# Nanobody designs against an AraC family transcriptional regulator from Vibrio sp. EA2

Target sequence: SLTTVEMALPYPTDKRLIQICHLLQDQPASRQSIDEWGKRVGLTGRSVSRLFMNQTGMTFQKWRQRVRLLHALSLLLKPEPIAQVAYQCGYDSLSAFNQAFKLQFGCTASQLPLTLMQL

Starting nanobody (numbered sequentially, not by an antibody scheme): QVQLQESGGGLVQAGGSLRLSCKASGIIFSTYFMTWYRQAPGKERELVALIDEDGRTKTVDSVKGRFTISRDNVQNTVYLEMNNLKPEDTAVYYCNALNVRTGLSYWGQGTQVTVSS

Folding the sequences together gives this model.
């Protein structure tokens, strides 16, 4: 199978959910719960979950994971240590980050060494 | 319709060089990360090199110092310059375009590179 899967970020149509999507993309490392995101726009977490699935075809958690991994790719092109990249993408474990990154992009982030960035 | 067209593959002796090209149409090329992948017979497709919209690059350890990725945003083309080729570099090489803001991704059809001993 291919090591790069579809990474599209389907947007919801509801303005309140669109606002959440913009905030997620602006703050990829945020650890706010679905309930906390809902509160920002006057919705319960359950309502966000239901409406998000209905309007985008994917779960809030999967959507957020895609945002985080797309952000990780952008950060890896900058001179930052891999552990810092993982943290800035909302991961508490380098192991979990490497596993998720490999499933998405076909190699671990650690296989893209920092030494190229020192040139 | 989005199209990525690879070219420049072929047969070359070990130690030789090739330059692959991938011309894109149907996208705003300057907003896409461009990546080269390769797939050898019986193996998983693997990332080789990538270049962001600002021209920053990364290459995997196995080709570091031998392969260079570059882009021409006027010609909407990404290149892979491959030097000091080895038989283990034999594979179909694919280009991929990815917009990191939208997640939209597109693949070329691939070009064969064969390195003989």
């Amino acid at each position: 199978s291919l090591t790069t899967v579809e990474m599209a970020l389907p947007y919801p149509t509801d303005k309140r959910l669109i606002q959440i999507c913009h905030l997620l993309q602006d703050q990829p490392a945020s650890r706010q719960s679905i309930d906390e995101w809902g509160k920002r726009v006057g919705l319960t977490g359950r309502s966000v979950s239901r409406l998000f699935m209905n309007q985008t075809g994917m779960t809030f958690q999967k959507w957020r994971q895609r945002v985080r991994l797309l952000h990780a790719l952008s950060l890896l092109l900058k001179p930052e240590p891999i552990a810092q990249v993982a943290y800035q993408c909302g991961y508490d474990s380098l192991s979990a980050f490497n596993q998720a990154f490999k499933l998405q992009f076909g190699c671990t982030a650690s296989q893209l060494p920092l030494t190229l960035m020192q040139l | 319709q989005v199209q990525l067209q690879e070219s420049g593959g072929g047969l070359v002796q070990a130690g030789g060089s090739l330059r692959l090209s991938c011309k894109a149409s149907g996208i705003i090329f300057s907003t896409y990360f461009m990546t080269w992948y390769r797939q050898a017979p019986g193996k998983e497709r693997e990332l080789v090199a990538l270049i962001d919209e600002d021209g920053r690059t990364k290459t995997v350890d196995s080709v570091k110092g031998r392969f260079t990725i570059s882009r021409d945003n006027v010609q909407n083309t990404v290149y892979l310059e491959m030097n000091n080729l080895k038989p283990e570099d034999t594979a179909v090489y694919y280009c991929n375009a990815l917009n990191v803001r939208t997640g939209l991704s597109y693949w070329g059809q691939g070009t064969q590179v064969t390195v003989s001993s």

All structures and binding outcomes here are predictions from modelled complexes, not measurements.

## CDR2 and the CDR3 backbone

The CDR2 replacements D52L and T59R in the binder are predicted to weaken binding to the target. Leu52 lies against target Leu77, as Asp52 does, while Arg59, like Thr59, only grazes target Leu112 and Pro113, adding a light touch on Thr115. The binder shifts, bringing its Val100 onto target Leu73 but taking its Leu50 off Leu77. This design cannot separate the two replacements, and the starting sequence remains the working design.

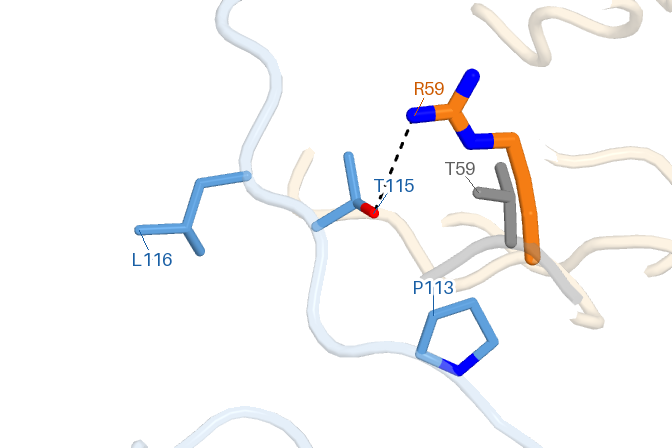
T59R near target Pro113, Thr115 and Leu116, with the old side chain in gray, the new one in orange and target residues in blue. Only one of the repeated predictions is pictured each time, with dashes for its possible hydrogen bonds; a bond that most other predictions lack is treated as absent in the text.

With G103P in CDR3, the binder is expected to bind far less tightly. Gly103 makes a main-chain hydrogen bond with target Ala8, whereas the proline variant cannot be placed reliably on the target. Proline has no amide hydrogen and restricts the backbone, so it probably cannot sustain this pairing. Gly103 stays.

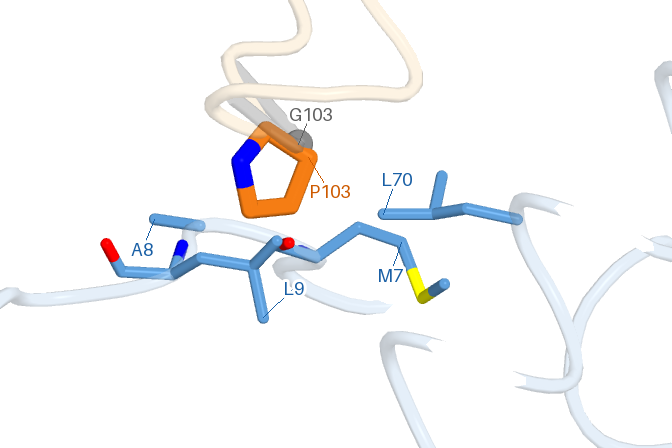
G103P laid onto the earlier design's pose, beside target Met7, Ala8, Leu9 and Leu70.

Carrying R56Y in CDR2 with R101Q and L104Y in CDR3, the modelled complex appears about as stable as that of the working design. Tyr56 keeps the contact with target Leu77 and extends to Lys78 and Pro79. Gln101 preserves the hydrogen bond to target Gln25, which comes from the binder's backbone and so need not depend on arginine. Tyr104 rests on target Ala8, which Leu104 only brushes. Binder Asp52 also gains a salt bridge to target Lys78, and binder Trp107 meets target Leu2. These additions bring no net predicted gain, and none of the replacements is kept.

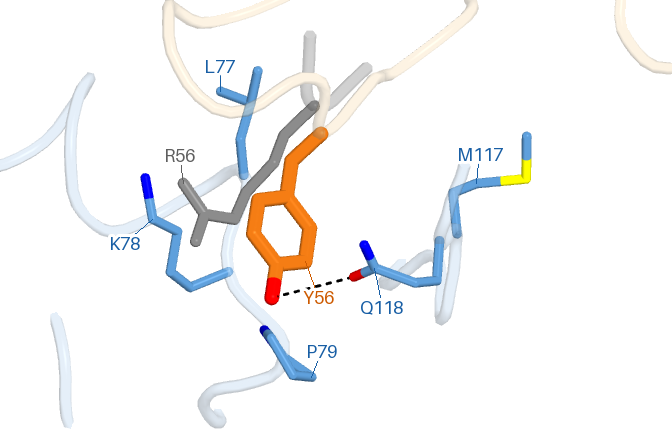
R56Y beside target Leu77, Lys78 and Pro79.

## Side chains facing target Leu70 and Leu77

The CDR3 replacement L98W in the binder is predicted to weaken binding greatly. Leu98 sits against target Leu70 in a compact aliphatic contact, but with tryptophan the modelling finds no dependable arrangement of the complex. The large, rigid indole plausibly does not fit a space that suits leucine, and it is rejected.

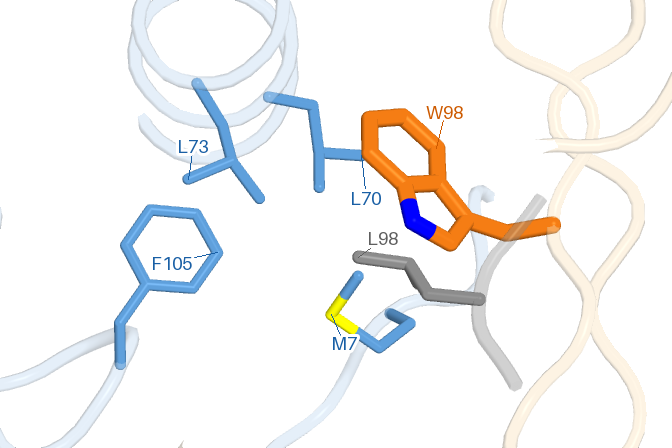
L98W among target Met7, Leu70, Leu73 and Phe105.

With L50R in CDR2, the binder is expected to bind less tightly. Arg50 still contacts target Leu77, but it brings a charge to a hydrophobic surface, which may be the cost. Elsewhere, binder Arg101 gains contact with target Gln25 and a salt bridge to Asp26, while binder Trp107 leaves target Thr4. The new salt bridge evidently does not compensate, and Leu50 is retained.

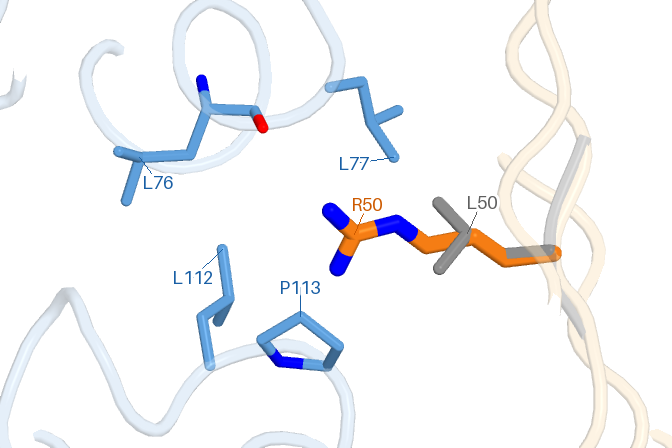
L50R near target Leu76, Leu77 and Leu112, with the old binder laid onto the new pose.

Carrying L98F and L104R in CDR3, the modelled complex appears far less stable than that of the working design. The variant has no trustworthy placement, so nothing can be said about what succeeds the Leu98 contact with target Leu70 or the slight Leu104 contact with target Ala8. Given the tryptophan result, an aromatic ring at binder position 98 is a reasonable suspect, although Arg104 may contribute. Both are discarded.

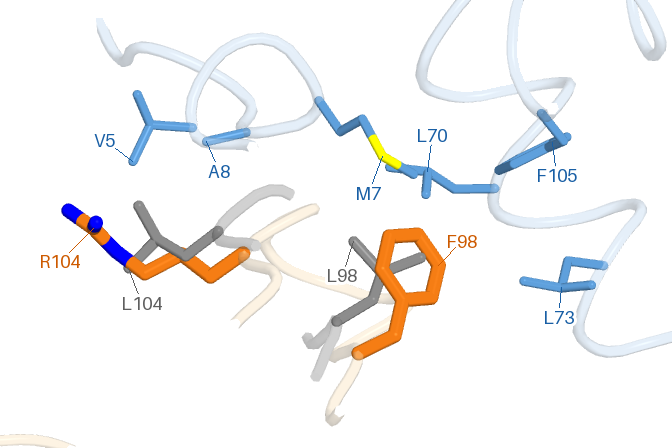
L98F and L104R with target Met7, Ala8, Leu70, Leu73 and Phe105.

The CDR3 replacements L98I and G103P in the binder are predicted to weaken binding sharply. They alter both the side chain facing target Leu70 and the backbone paired with target Ala8, and the binding geometry again becomes uncertain. Because G103P has this effect alone, the design says little about whether isoleucine is tolerated at position 98. Neither is adopted.

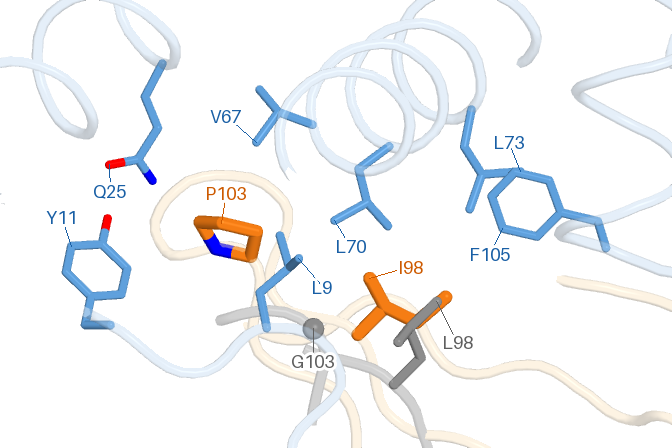
G103P and L98I with target Leu9, Gln25, Leu70 and Leu73.

With D52L alone in CDR2, the binder is expected to bind less tightly. Leucine contacts target Leu77 just as aspartate does, but the binder moves, and its Lys58 and Trp107 lose their contacts with target Leu77 and Thr4, respectively. Matching one leucine with another looks attractive, yet the branched hydrophobic group seems to disturb the surrounding fit. D52L could thus account for the first design's result without T59R. The working design is unchanged.

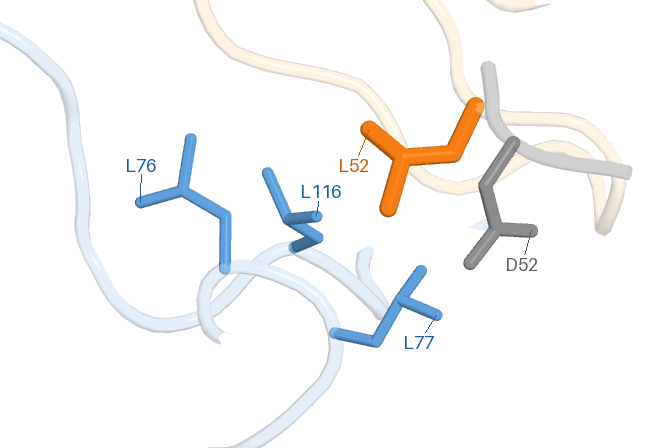
D52L beside target Leu76, Leu77 and Leu116.

Carrying F33A in CDR1 and T59I in CDR2, the modelled complex appears much less stable than that of the working design. Binder Phe33 spans Leu73, Ser74 and Leu77 on a target helix, while binder Thr59 is only marginally in contact with target Leu112 and Pro113. No convincing bound arrangement emerges for the variant. Loss of the phenyl ring is the likelier cause, though it is not tested separately, and both original residues stay.

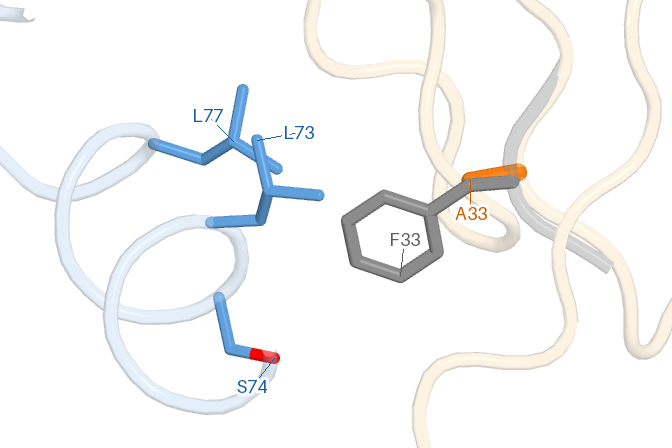
F33A facing target Leu73, Ser74 and Leu77.

## The CDR3 loop

The CDR3 replacement G103W in the binder is predicted to weaken binding severely. Trp103 reaches target Leu9, Leu70 and His71, but the binder is repositioned and the main-chain bond to target Ala8 disappears. So do the hydrogen bonds from binder Arg101 to target Gln25 and from binder Thr102 to target Leu9, along with the contact of binder Trp107 with target Thr4. In the framework, Leu47 gains a backbone bond and packing with target Phe105, and Val60 meets target Cys107. These gains apparently cannot make up for the loop's lost hydrogen bonds, and glycine is kept.

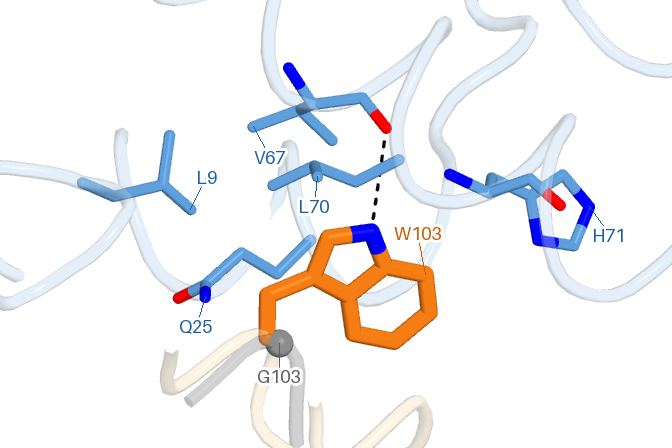
G103W among target Leu9, Gln25, Leu70 and His71, with the old binder laid onto the new pose.

With G103V, the binder is expected to bind far less tightly. The pairing of Gly103 with target Ala8 gives way to a complex that cannot be modelled with confidence, and the replacement is dropped. Valine, unlike proline, has an amide hydrogen, and it is much smaller than tryptophan. Together, the three results suggest that this position needs glycine's backbone freedom or its lack of a side chain.

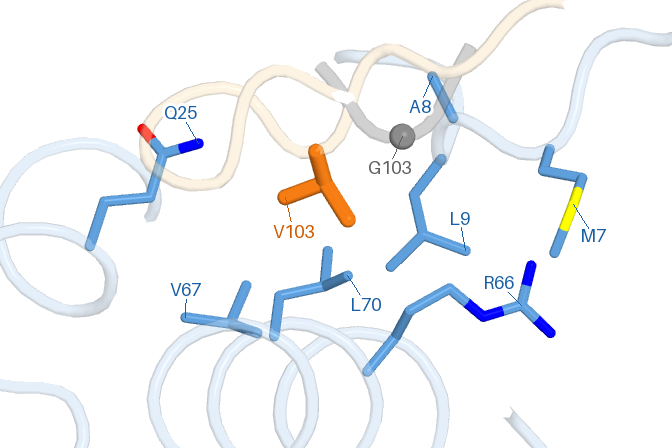
G103V beside target Met7, Ala8, Leu9 and Leu70.

Carrying D54F in CDR2 with V100L and L104Y in CDR3, the modelled complex appears more stable than that of the working design. Val100 contacts target Leu70, whereas the longer Leu100 lies on Leu73 and Ser74. Tyr104 again settles against target Ala8, and binder position 54 has no persistent target contact as either aspartate or phenylalanine. Binder Arg101 gains packing with target Gln25, while binder Phe33 gives up target Ser74. Better hydrophobic coverage by CDR3 is a plausible explanation, but no replacement is isolated, and L104Y also appears in an earlier design with no net gain. All three enter the working design.

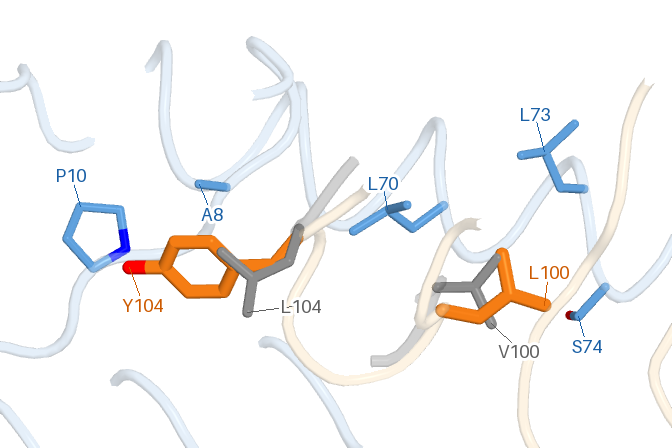
V100L and L104Y with target Ala8, Pro10, Leu70, Leu73 and Ser74.

## CDR2 and the neighbouring framework

The CDR2 replacement D52S in the binder is predicted to strengthen binding to the target. Serine makes only light contact with target Leu77, less than aspartate does, and the gains arise in the framework. Binder Glu46 meets target Gly106, binder Leu47 forms a main-chain hydrogen bond with target Phe105, and binder Val60 contacts target Cys107. Since leucine also removes the charge but fares worse, the benefit probably involves serine's small size, which may let the binder seat more closely. D52S is carried forward.

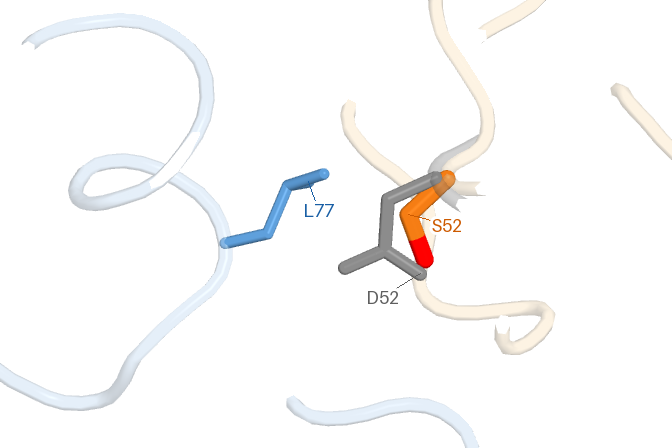
D52S beside target Leu77.

With L50M and R56Y in CDR2, the binder is expected to bind less tightly. Met50 adds target Leu73 and Leu112 to the existing contact with Leu77, and Tyr56 adds target Met117 to its own contact with Leu77. However, binder Glu46 leaves target Gly106, and binder Leu47 loses both its hydrogen bond and its packing with target Phe105. Broader CDR2 contact seems to come at the framework's expense, though the responsible replacement is not identified. Neither is retained.

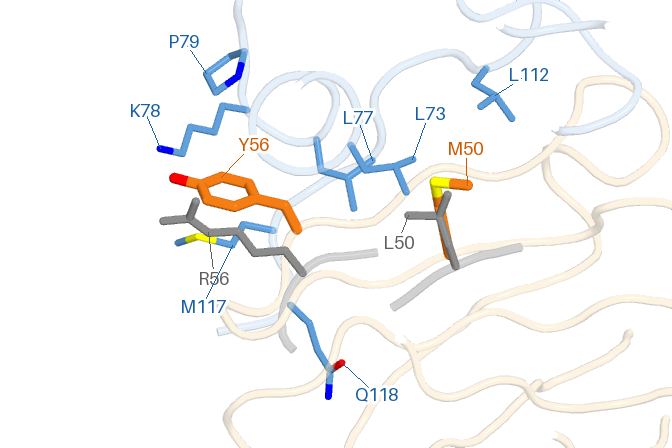
R56Y and L50M with target Leu73, Leu77, Leu112 and Met117.

Carrying R56Y and K58R in CDR2, the modelled complex appears about as stable as that of the working design. Lys58 hydrogen-bonds to the target backbone at Leu76 and Pro113, whereas Arg58 does so at Leu76, Lys78, Glu80 and Leu112, keeping most of the packing but losing Leu77. Binder position 56 trades target Leu77 for Pro79, Leu114 and Leu116. Binder Thr57 gains a main-chain bond with target Thr115, binder Ser52 closes on target Leu77, and binder Leu50 moves from that residue to Leu76. Binder Val60 loses target Gln111. The richer hydrogen bonding yields no predicted advantage, so the working design stands.

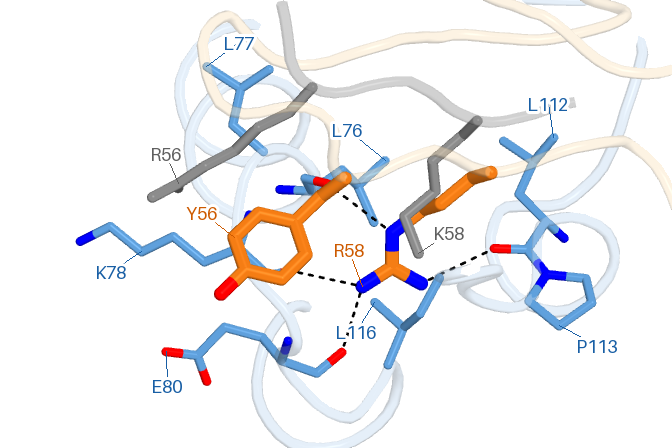
K58R and R56Y with target Leu76, Lys78, Glu80, Leu112 and Leu116.

The CDR2 replacements T57R and K58P in the binder are predicted to strengthen binding to the target. Arg57, like Thr57, only skims target Leu77. Pro58 keeps the contact with target Leu76 but gives up the lysine's hydrogen bonds and its packing with Leu77 and Leu112 through Leu114. The binder reorients so that its Leu50 reaches target Leu73, while its Val60 and Asp61 leave target Cys107 and Pro113, respectively. The contacts do not readily explain the gain, although proline might help by stiffening the backbone. Both replacements join the working design, with their separate effects unknown.

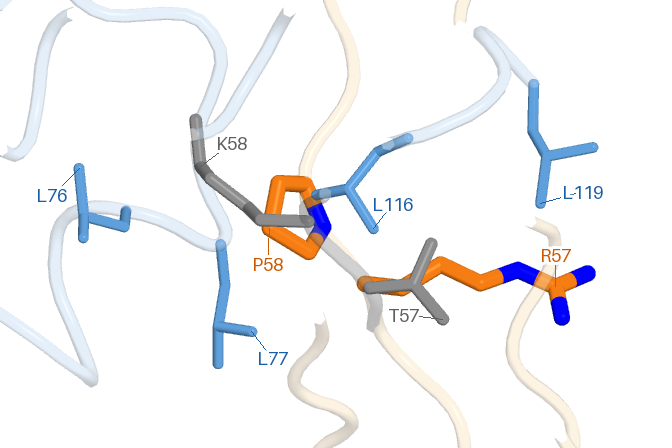
K58P and T57R near target Leu76, Leu77 and Leu116, with the old binder laid onto the new pose.

With G55E in CDR2, the binder is expected to bind less tightly. Neither glycine nor glutamate makes a lasting target contact here, so the contacts offer no explanation. Glycine may support a turn that other residues strain, and it is left in place.

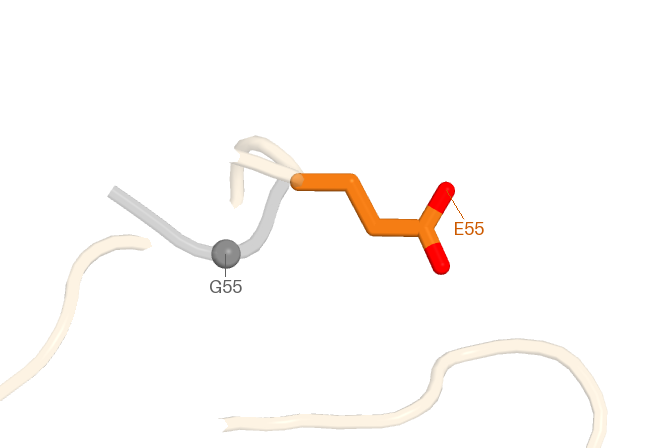
G55E, with no target residue close enough to be drawn.

## The assembled interface

The best design overall carries D52S, D54F, T57R, K58P, V100L and L104Y. It is predicted to bind far better than the starting nanobody, with a confidently modelled interface.

Its sequence is: QVQLQESGGGLVQAGGSLRLSCKASGIIFSTYFMTWYRQAPGKERELVALISEFGRRPTVDSVKGRFTISRDNVQNTVYLEMNNLKPEDTAVYYCNALNLRTGYSYWGQGTQVTVSS

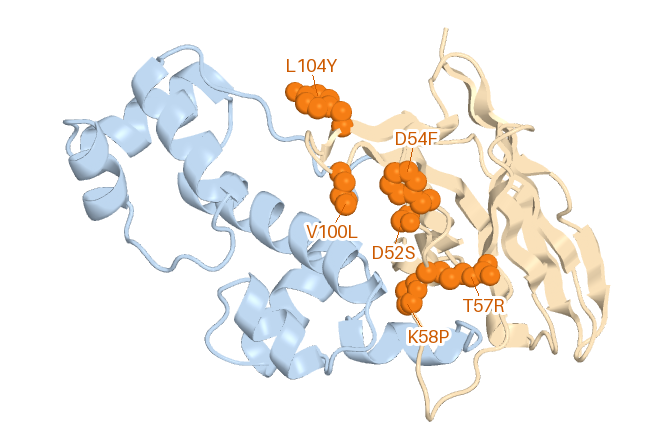
The whole final complex, with the target in pale blue, the binder in pale orange and side chains that differ from the start as orange spheres.

The predictions favor hydrophobic coverage of the target's leucine-rich helix. Binder Leu98 meets target Leu70, Leu100 meets Leu73 and Ser74, Phe33 bridges Leu73 and Leu77, Leu50 meets Leu73, and Pro58 meets Leu76. Beside target Leu77, binder position 52 does best with a small serine.

They also favor intact backbone hydrogen bonds on either side of this patch. In CDR3, binder Arg101, Thr102 and Gly103 bond to target Gln25, Leu9 and Ala8, respectively, with binder Tyr104 also resting on Ala8. In the framework, binder Leu47 pairs with target Phe105, supported by Tyr37 against the same residue, Glu46 against target Gly106 and Trp107 against target Val5.

The predictions argue against replacing binder Gly103, placing a bulky aromatic at 98, arginine at 50, leucine at 52 or glutamate at 55, and probably against removing the ring at 33. Extra contacts through Tyr56 or Arg58 bring no net benefit in the combinations tried. What the modelled target appears to reward is a close hydrophobic fit that leaves the backbone pairings undisturbed.